# A minibinder against a PH domain-containing protein

Our target was a PH domain-containing protein from Dikarya.

Target sequence: MSSIWTALIRTHHITSRKKVGKLRSAASNHDIYALLRSGGCPGIMYCEGSESGVKDWVADVQRLRYKDFQLVKKAAEKQSDDDDDDGNGGGHGHGRRKSEINNRDEGGRLEEVGSVKEFGACMAERGVTRWWRNGMGYVHDD

Starting binder sequence: MTTLQKVRQMHENFLKDIEELAKKVGSKEVKEALFAFALDVTLEYEEIMEKLREMKAAGLLDDEN

The predicted pose of the binder on its target:
């Protein structure tokens, strides 16, 4: 059973170009997609991929010792906004609508956005707005 | 400091204060509320900074160094 795993991290900020370079290389090595909100406060990181890829990438982030590191959503199976309706329909191999949205071209790379607004728009494109907002503290975001 | 630098510093100080307060609170629910509040403020801060940058480009900020 192949599934997509995700994790979410908050830090004080993400500004070191050397550390981001290491994380970009790690995303390639672990074949995961990473998205960073960098350049300002707060720093936020999302990653998506296989269970082992996500767990290994998160360990790489922890080893870089970002200030105020918090794993606000631990590595776990992706909780899509649509999962409440079906429970098992997400991400199947020829379901082009989901892969056309974001998943088919994203593994093995790292992207950066410069604002929380842009980060949130990216989370919506990946179908994880409820999950992402919950990780950031919105417990009852109905 | 320029107006933009001052507003950025105010926001960074706010986030630092939120992080420090969150470390002192024992309740998970209160910590989550503090971080949600901080995220809302950050979204508003980003809009204000966008507007201030436009004002600077238009010559409306009287910044001395």

Every structure and every verdict on binding here came from computation, not measurement.

## Around the target's C41 and M136

The first mutant changed H to W at position 11, in the binder's first helix, and its predicted interaction lost a great deal of strength against the starting baseline. The histidine had only grazed the target's C41. With tryptophan, the binder could not be placed reliably on the target. Perhaps the double ring was too large for the space. We kept histidine.

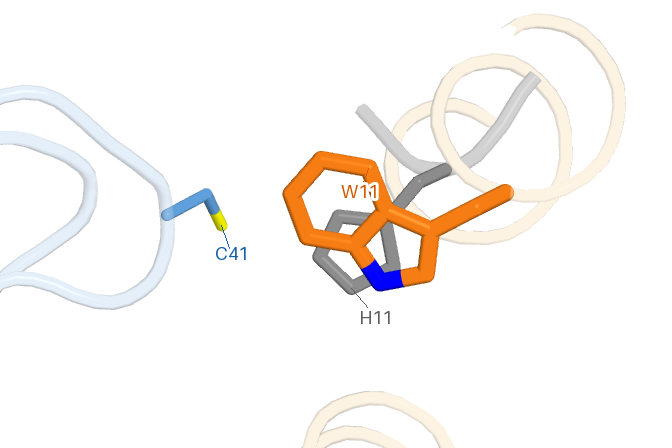
H to W at position 11, with the old side chain in gray, the new one in orange and the target's C41 in blue. Here and below, any dashes link polar atoms that lie close in one sampled model; the text counts only contacts that most of the models share.

Next came L to N at position 39, in the second helix, and in silico it looked like a major downgrade. Leucine had rested against the target's M136, whereas the mutant gave no trustworthy bound structure. The likely problem was burying a polar amide against a greasy surface, where it would give up water and gain little in return. Leucine stayed.

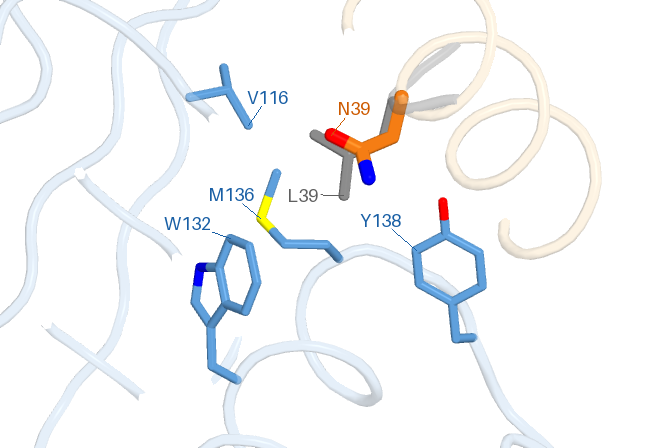
L to N at position 39, laid onto the earlier design's pose, with the target's V116, W132, M136 and Y138.

## Beside the target's G137 and H12

Basically, E to N at position 32, in the second helix, pushed predicted binding sharply upward. Glutamate had lain against the target's G137 and V139, and the shorter, neutral asparagine kept only G137. Those contacts did not explain so large a gain. This mutant became the baseline.

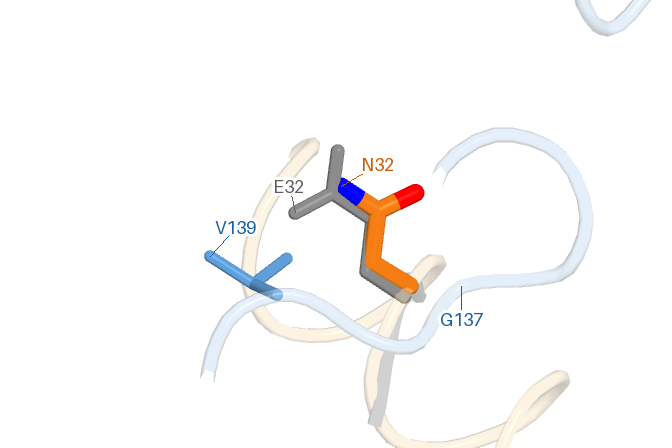
E to N at position 32, with the target's G137 and V139.

So, K to S at position 16, in the first helix, versus that baseline: the mutant was predicted to bind tighter. Both side chains merely brushed the target's H12, so no new contact accounted for it. Possibly a long, positively charged side chain was a burden here. We carried serine forward alongside N32.

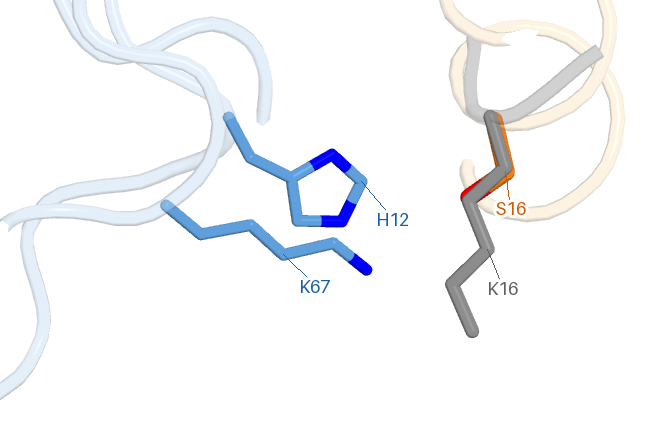
K to S at position 16, with the target's H12 and K67.

## The target's C41 loop and basic side chains

We then had L to Y at position 15, in the first helix, which the calculation marked as affinity-enhancing. Leucine had leaned on the target's C41, and tyrosine covered both C41 and P42. Elsewhere, the binder's L39 gained contact with the target's P42, while the binder's E12 eased away from C41. Aromatic rings often sit well against proline, which plausibly helped on this loop. Tyrosine joined the baseline.

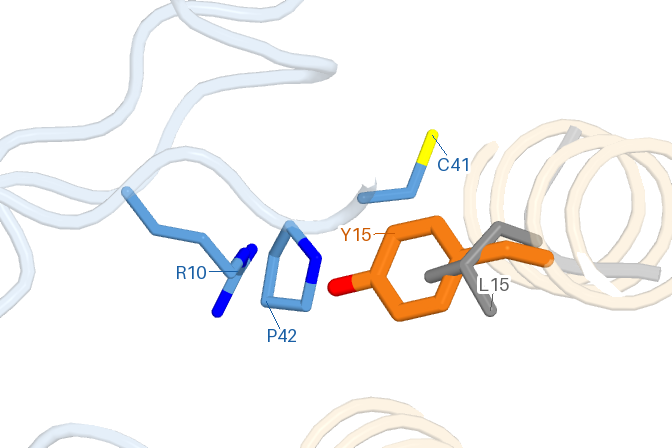
L to Y at position 15, with the target's R10, C41 and P42.

With F to Y at position 35, in the second helix, the baseline's predicted affinity was retained. Either ring lay against R10, on a target strand, and the added hydroxyl made a hydrogen bond to the target's Q70. Such a bond may only repay the cost of taking its partners out of water. We stayed with phenylalanine.

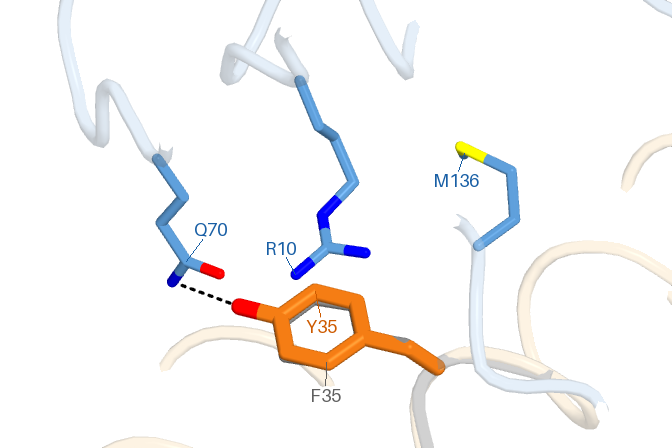
F to Y at position 35, with the target's R10, Q70 and M136.

The mutant with E to Q at position 47, farther along that helix, roughly kept the baseline's modelled strength. Glutamate had formed a salt bridge with the target's K117, while glutamine found no lasting partner. That suggested the bridge was worth little, as is common when water competes for the charges. The baseline kept glutamate.

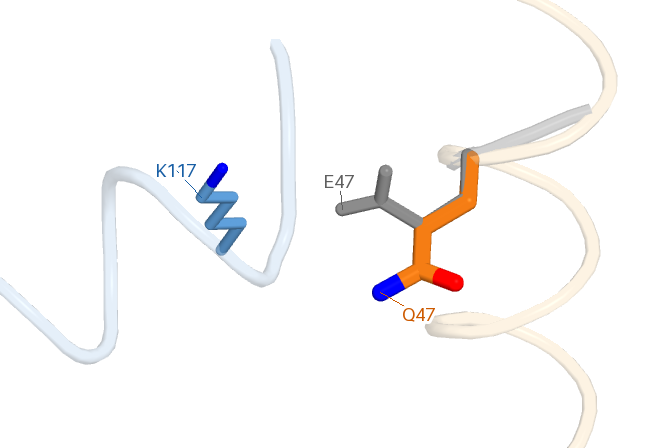
E to Q at position 47, with the target's K117.

Back in the first helix, we checked H to Y at position 11 in silico, and it looked like a wash. In this baseline, histidine sat against the target's C41. Tyrosine instead made a hydrogen bond to that residue's backbone, and the binder's T42 settled against the target's V116. Apparently a single ring could be accommodated where tryptophan's double ring had not been. Histidine remained.

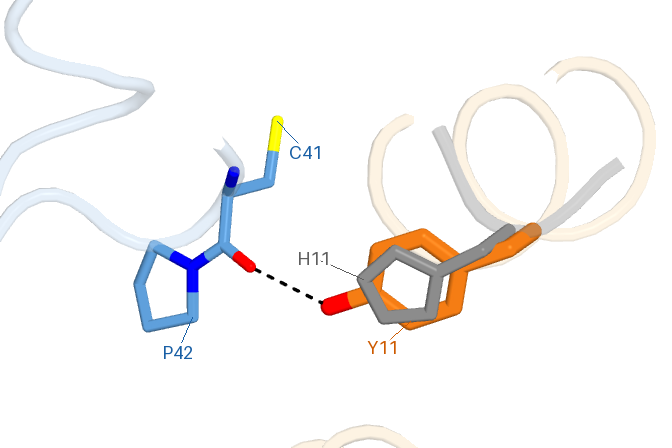
H to Y at position 11, with the target's C41 and P42.

Going from S to T at position 16 moved predicted binding essentially nowhere. Threonine, like serine, only skimmed the target's H12, so its extra methyl group found nothing new to do. This first-helix site seemed content with either small, neutral residue, and we kept serine.

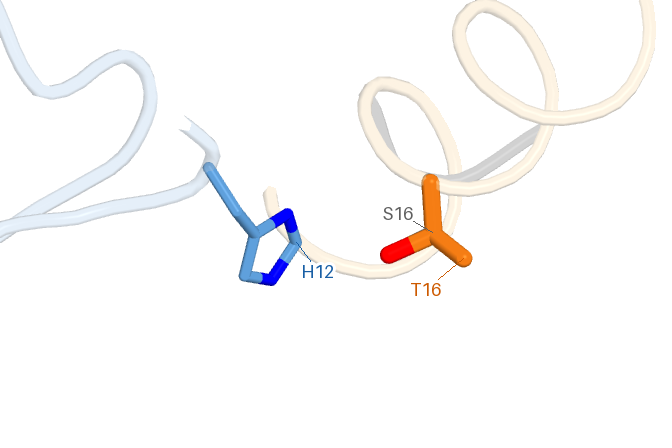
S to T at position 16, with the target's H12.

Then E to D at position 12, also in the first helix: mutant and baseline were expected to bind about equally. Both acids made only glancing contact with the target's C41. Shortening the side chain preserved the charge and presumably disturbed little that mattered. The replacement was not carried forward.

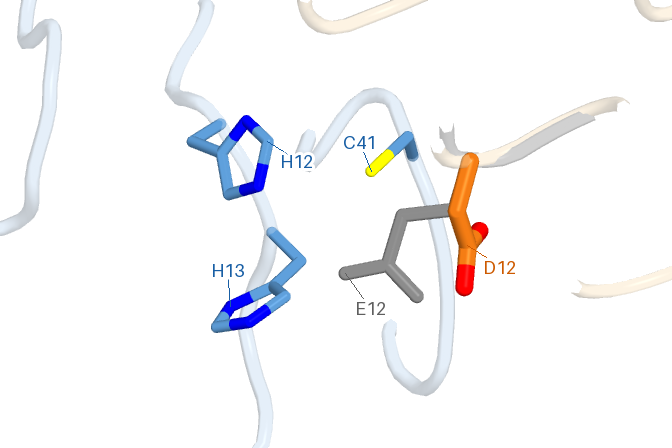
E to D at binder position 12, with the target's H12, H13 and C41.

On the second helix, E to D at position 47 was computed to be affinity-neutral. The shorter aspartate hardly reached the target's K117, and the salt bridge was gone. Together with the glutamine mutant, this suggested that neither charge nor reach was critical here. Glutamate stayed.

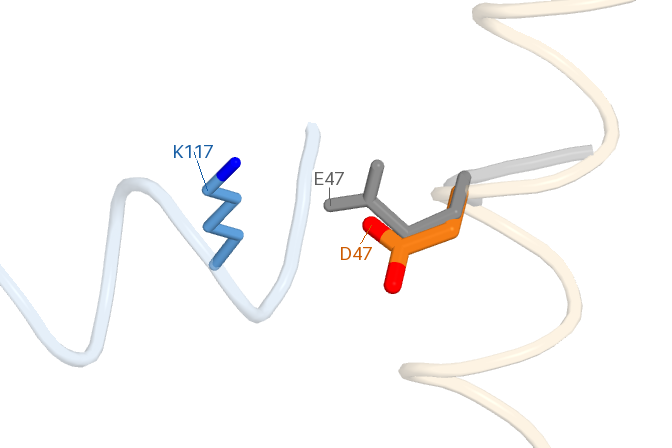
E to D at position 47, with the target's K117.

## Along the binder's second helix

With A to L at position 36, predicted affinity diminished versus the baseline. Alanine had nestled against G137 and Y138 in a target loop. Leucine touched the same residues, but the binder's L39 lost its contact with the target's P42. One reading is that the extra bulk propped the helix away from the surface, at a neighbour's expense. We kept alanine.

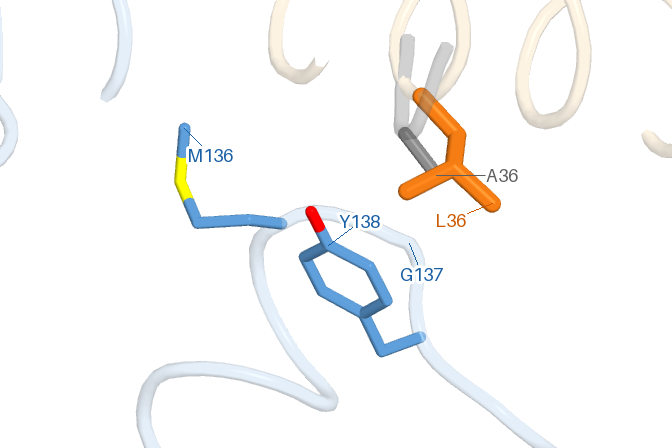
A to L at position 36, with the target's M136, G137 and Y138.

The mutant with N to E at position 32 held about the same predicted strength as the baseline. Glutamate kept the contact with the target's G137 and regained V139. Now, this reversed a replacement that had earlier brought a large gain, and the contacts did not explain the mismatch. The binder had since acquired S16 and Y15, so the effect may have depended on that background. Asparagine remained.

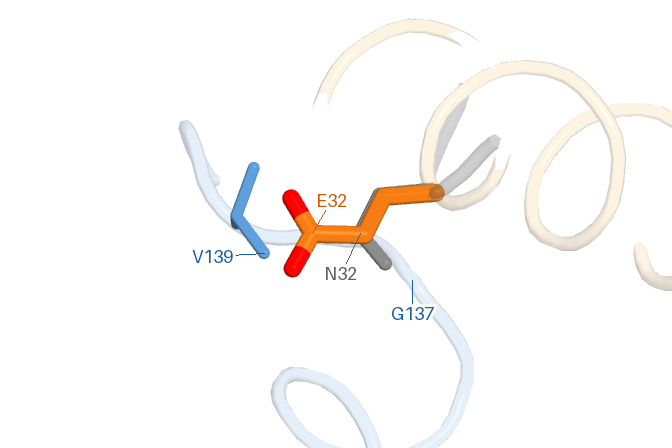
N to E at position 32, with the target's G137 and V139.

In the model, L to I at position 43 looked like an even trade. Leucine had lain across V116 and K117 on a target helix, while isoleucine, which branches closer to the backbone, met only V116. Hydrophobic cover for that valine was perhaps the main job here, and either isomer could supply it. We stayed with leucine.

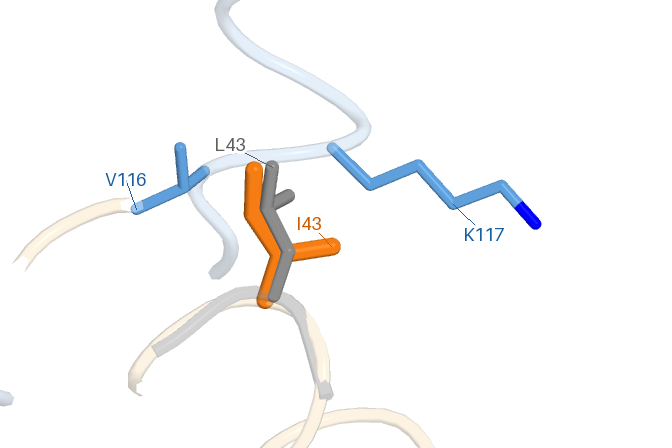
L to I at position 43, with the target's V116 and K117.

Basically, D to E at position 40 left predicted binding where it was. Each acid pressed against the target's Y138 and made a hydrogen bond to it. The longer side chain apparently had enough freedom to reach the same partner, without adding anything. Aspartate was kept.

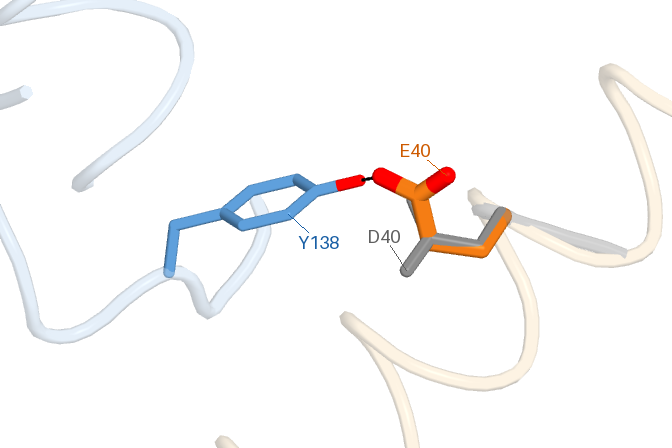
D to E at position 40, with the target's Y138.

## Near the target's D68, V116 and C41

So, K to H at position 23, in the first helix, versus the baseline: they were predicted to bind about the same. Lysine's salt bridge to D68, in a target loop, gave way to a hydrogen bond from histidine. Either polar partner seemed acceptable to that carboxylate, and lysine stayed.

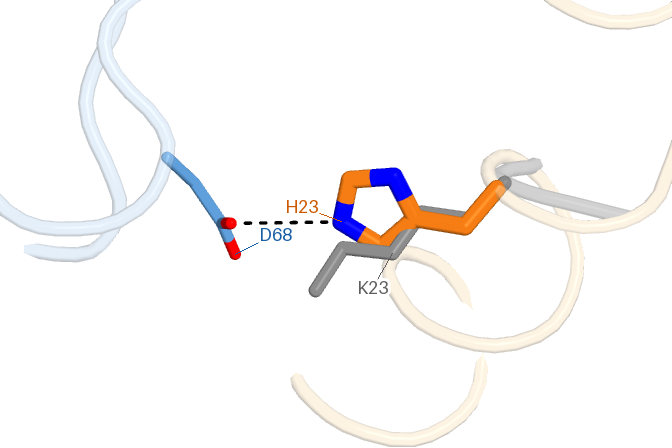
K to H at position 23, with the target's D68.

In the second helix, T to L at position 42 was computed to be affinity-reducing. Threonine had lightly touched the target's C41, P42 and V116. Leucine made firmer contact with the target's R37 and V116, but the binder's L39 came off P42 and its L43 came off the target's K117. As at position 36, a larger residue seemed to crowd its neighbours out of their contacts. We kept threonine.

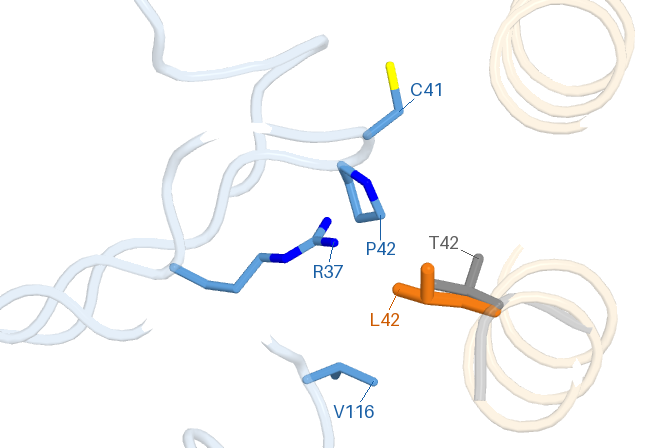
T to L at position 42, with the target's R37, C41, P42 and V116.

With H to V at position 11, in the first helix, expected affinity fell below the baseline's. Histidine had rested on the target's C41, whereas valine held no consistent contact, probably because it was too short. The binder's E20 also ended up near the target's D68, bringing negative charges together. Either effect could have contributed, and histidine stayed.

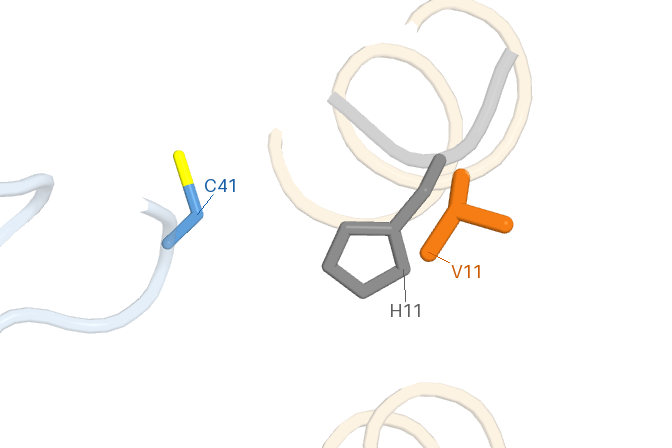
H to V at position 11, with the target's C41.

## The interface as a whole

The best design in this series combined E to N at position 32, K to S at position 16 and L to Y at position 15. It ranked far above the start in predicted binding, and its interface was modelled with confidence.

Its sequence: MTTLQKVRQMHENFYSDIEELAKKVGSKEVKNALFAFALDVTLEYEEIMEKLREMKAAGLLDDEN

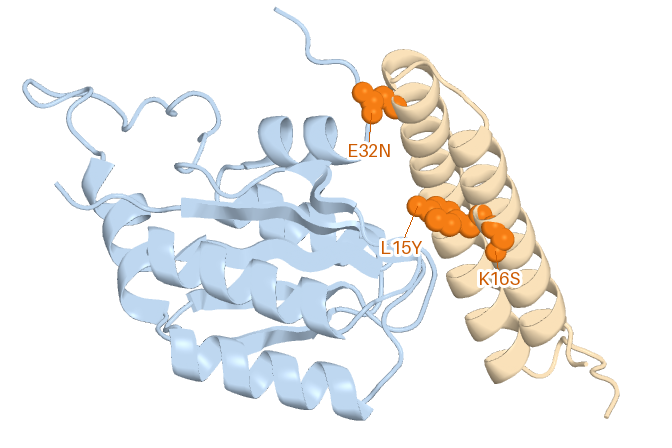
The whole final complex, with the target in pale blue, the binder in pale orange and the side chains that differ from the start as orange spheres.

So what did this target want from a binder? The predictions favored a hydrophobic centre on the second helix, where L39 lay among the target's P42, V116, W132, M136 and Y138. Beside it, they accepted leucine or isoleucine at binder position 43 and either phenylalanine or tyrosine at 35, and preferred small residues at 36 and 42. Either acid served at 40. The binder's E46 formed a salt bridge with the target's R37 and hydrogen bonds to the backbone of V116 and K117, although no mutant tested its importance.

On the first helix, the predictions favored rings against the target's C41 loop: tyrosine at 15, and histidine or tyrosine at 11. They preferred serine or threonine to lysine at 16. Elsewhere on the binder, asparagine at 32 helped in one background and made little difference in another, while the salt bridges from 23 and 47 could each be given up.

What the predictions argued against was a polar residue like asparagine at 39, the bulk of leucine at 36 or 42, and a side chain as large as tryptophan or as short as valine at 11.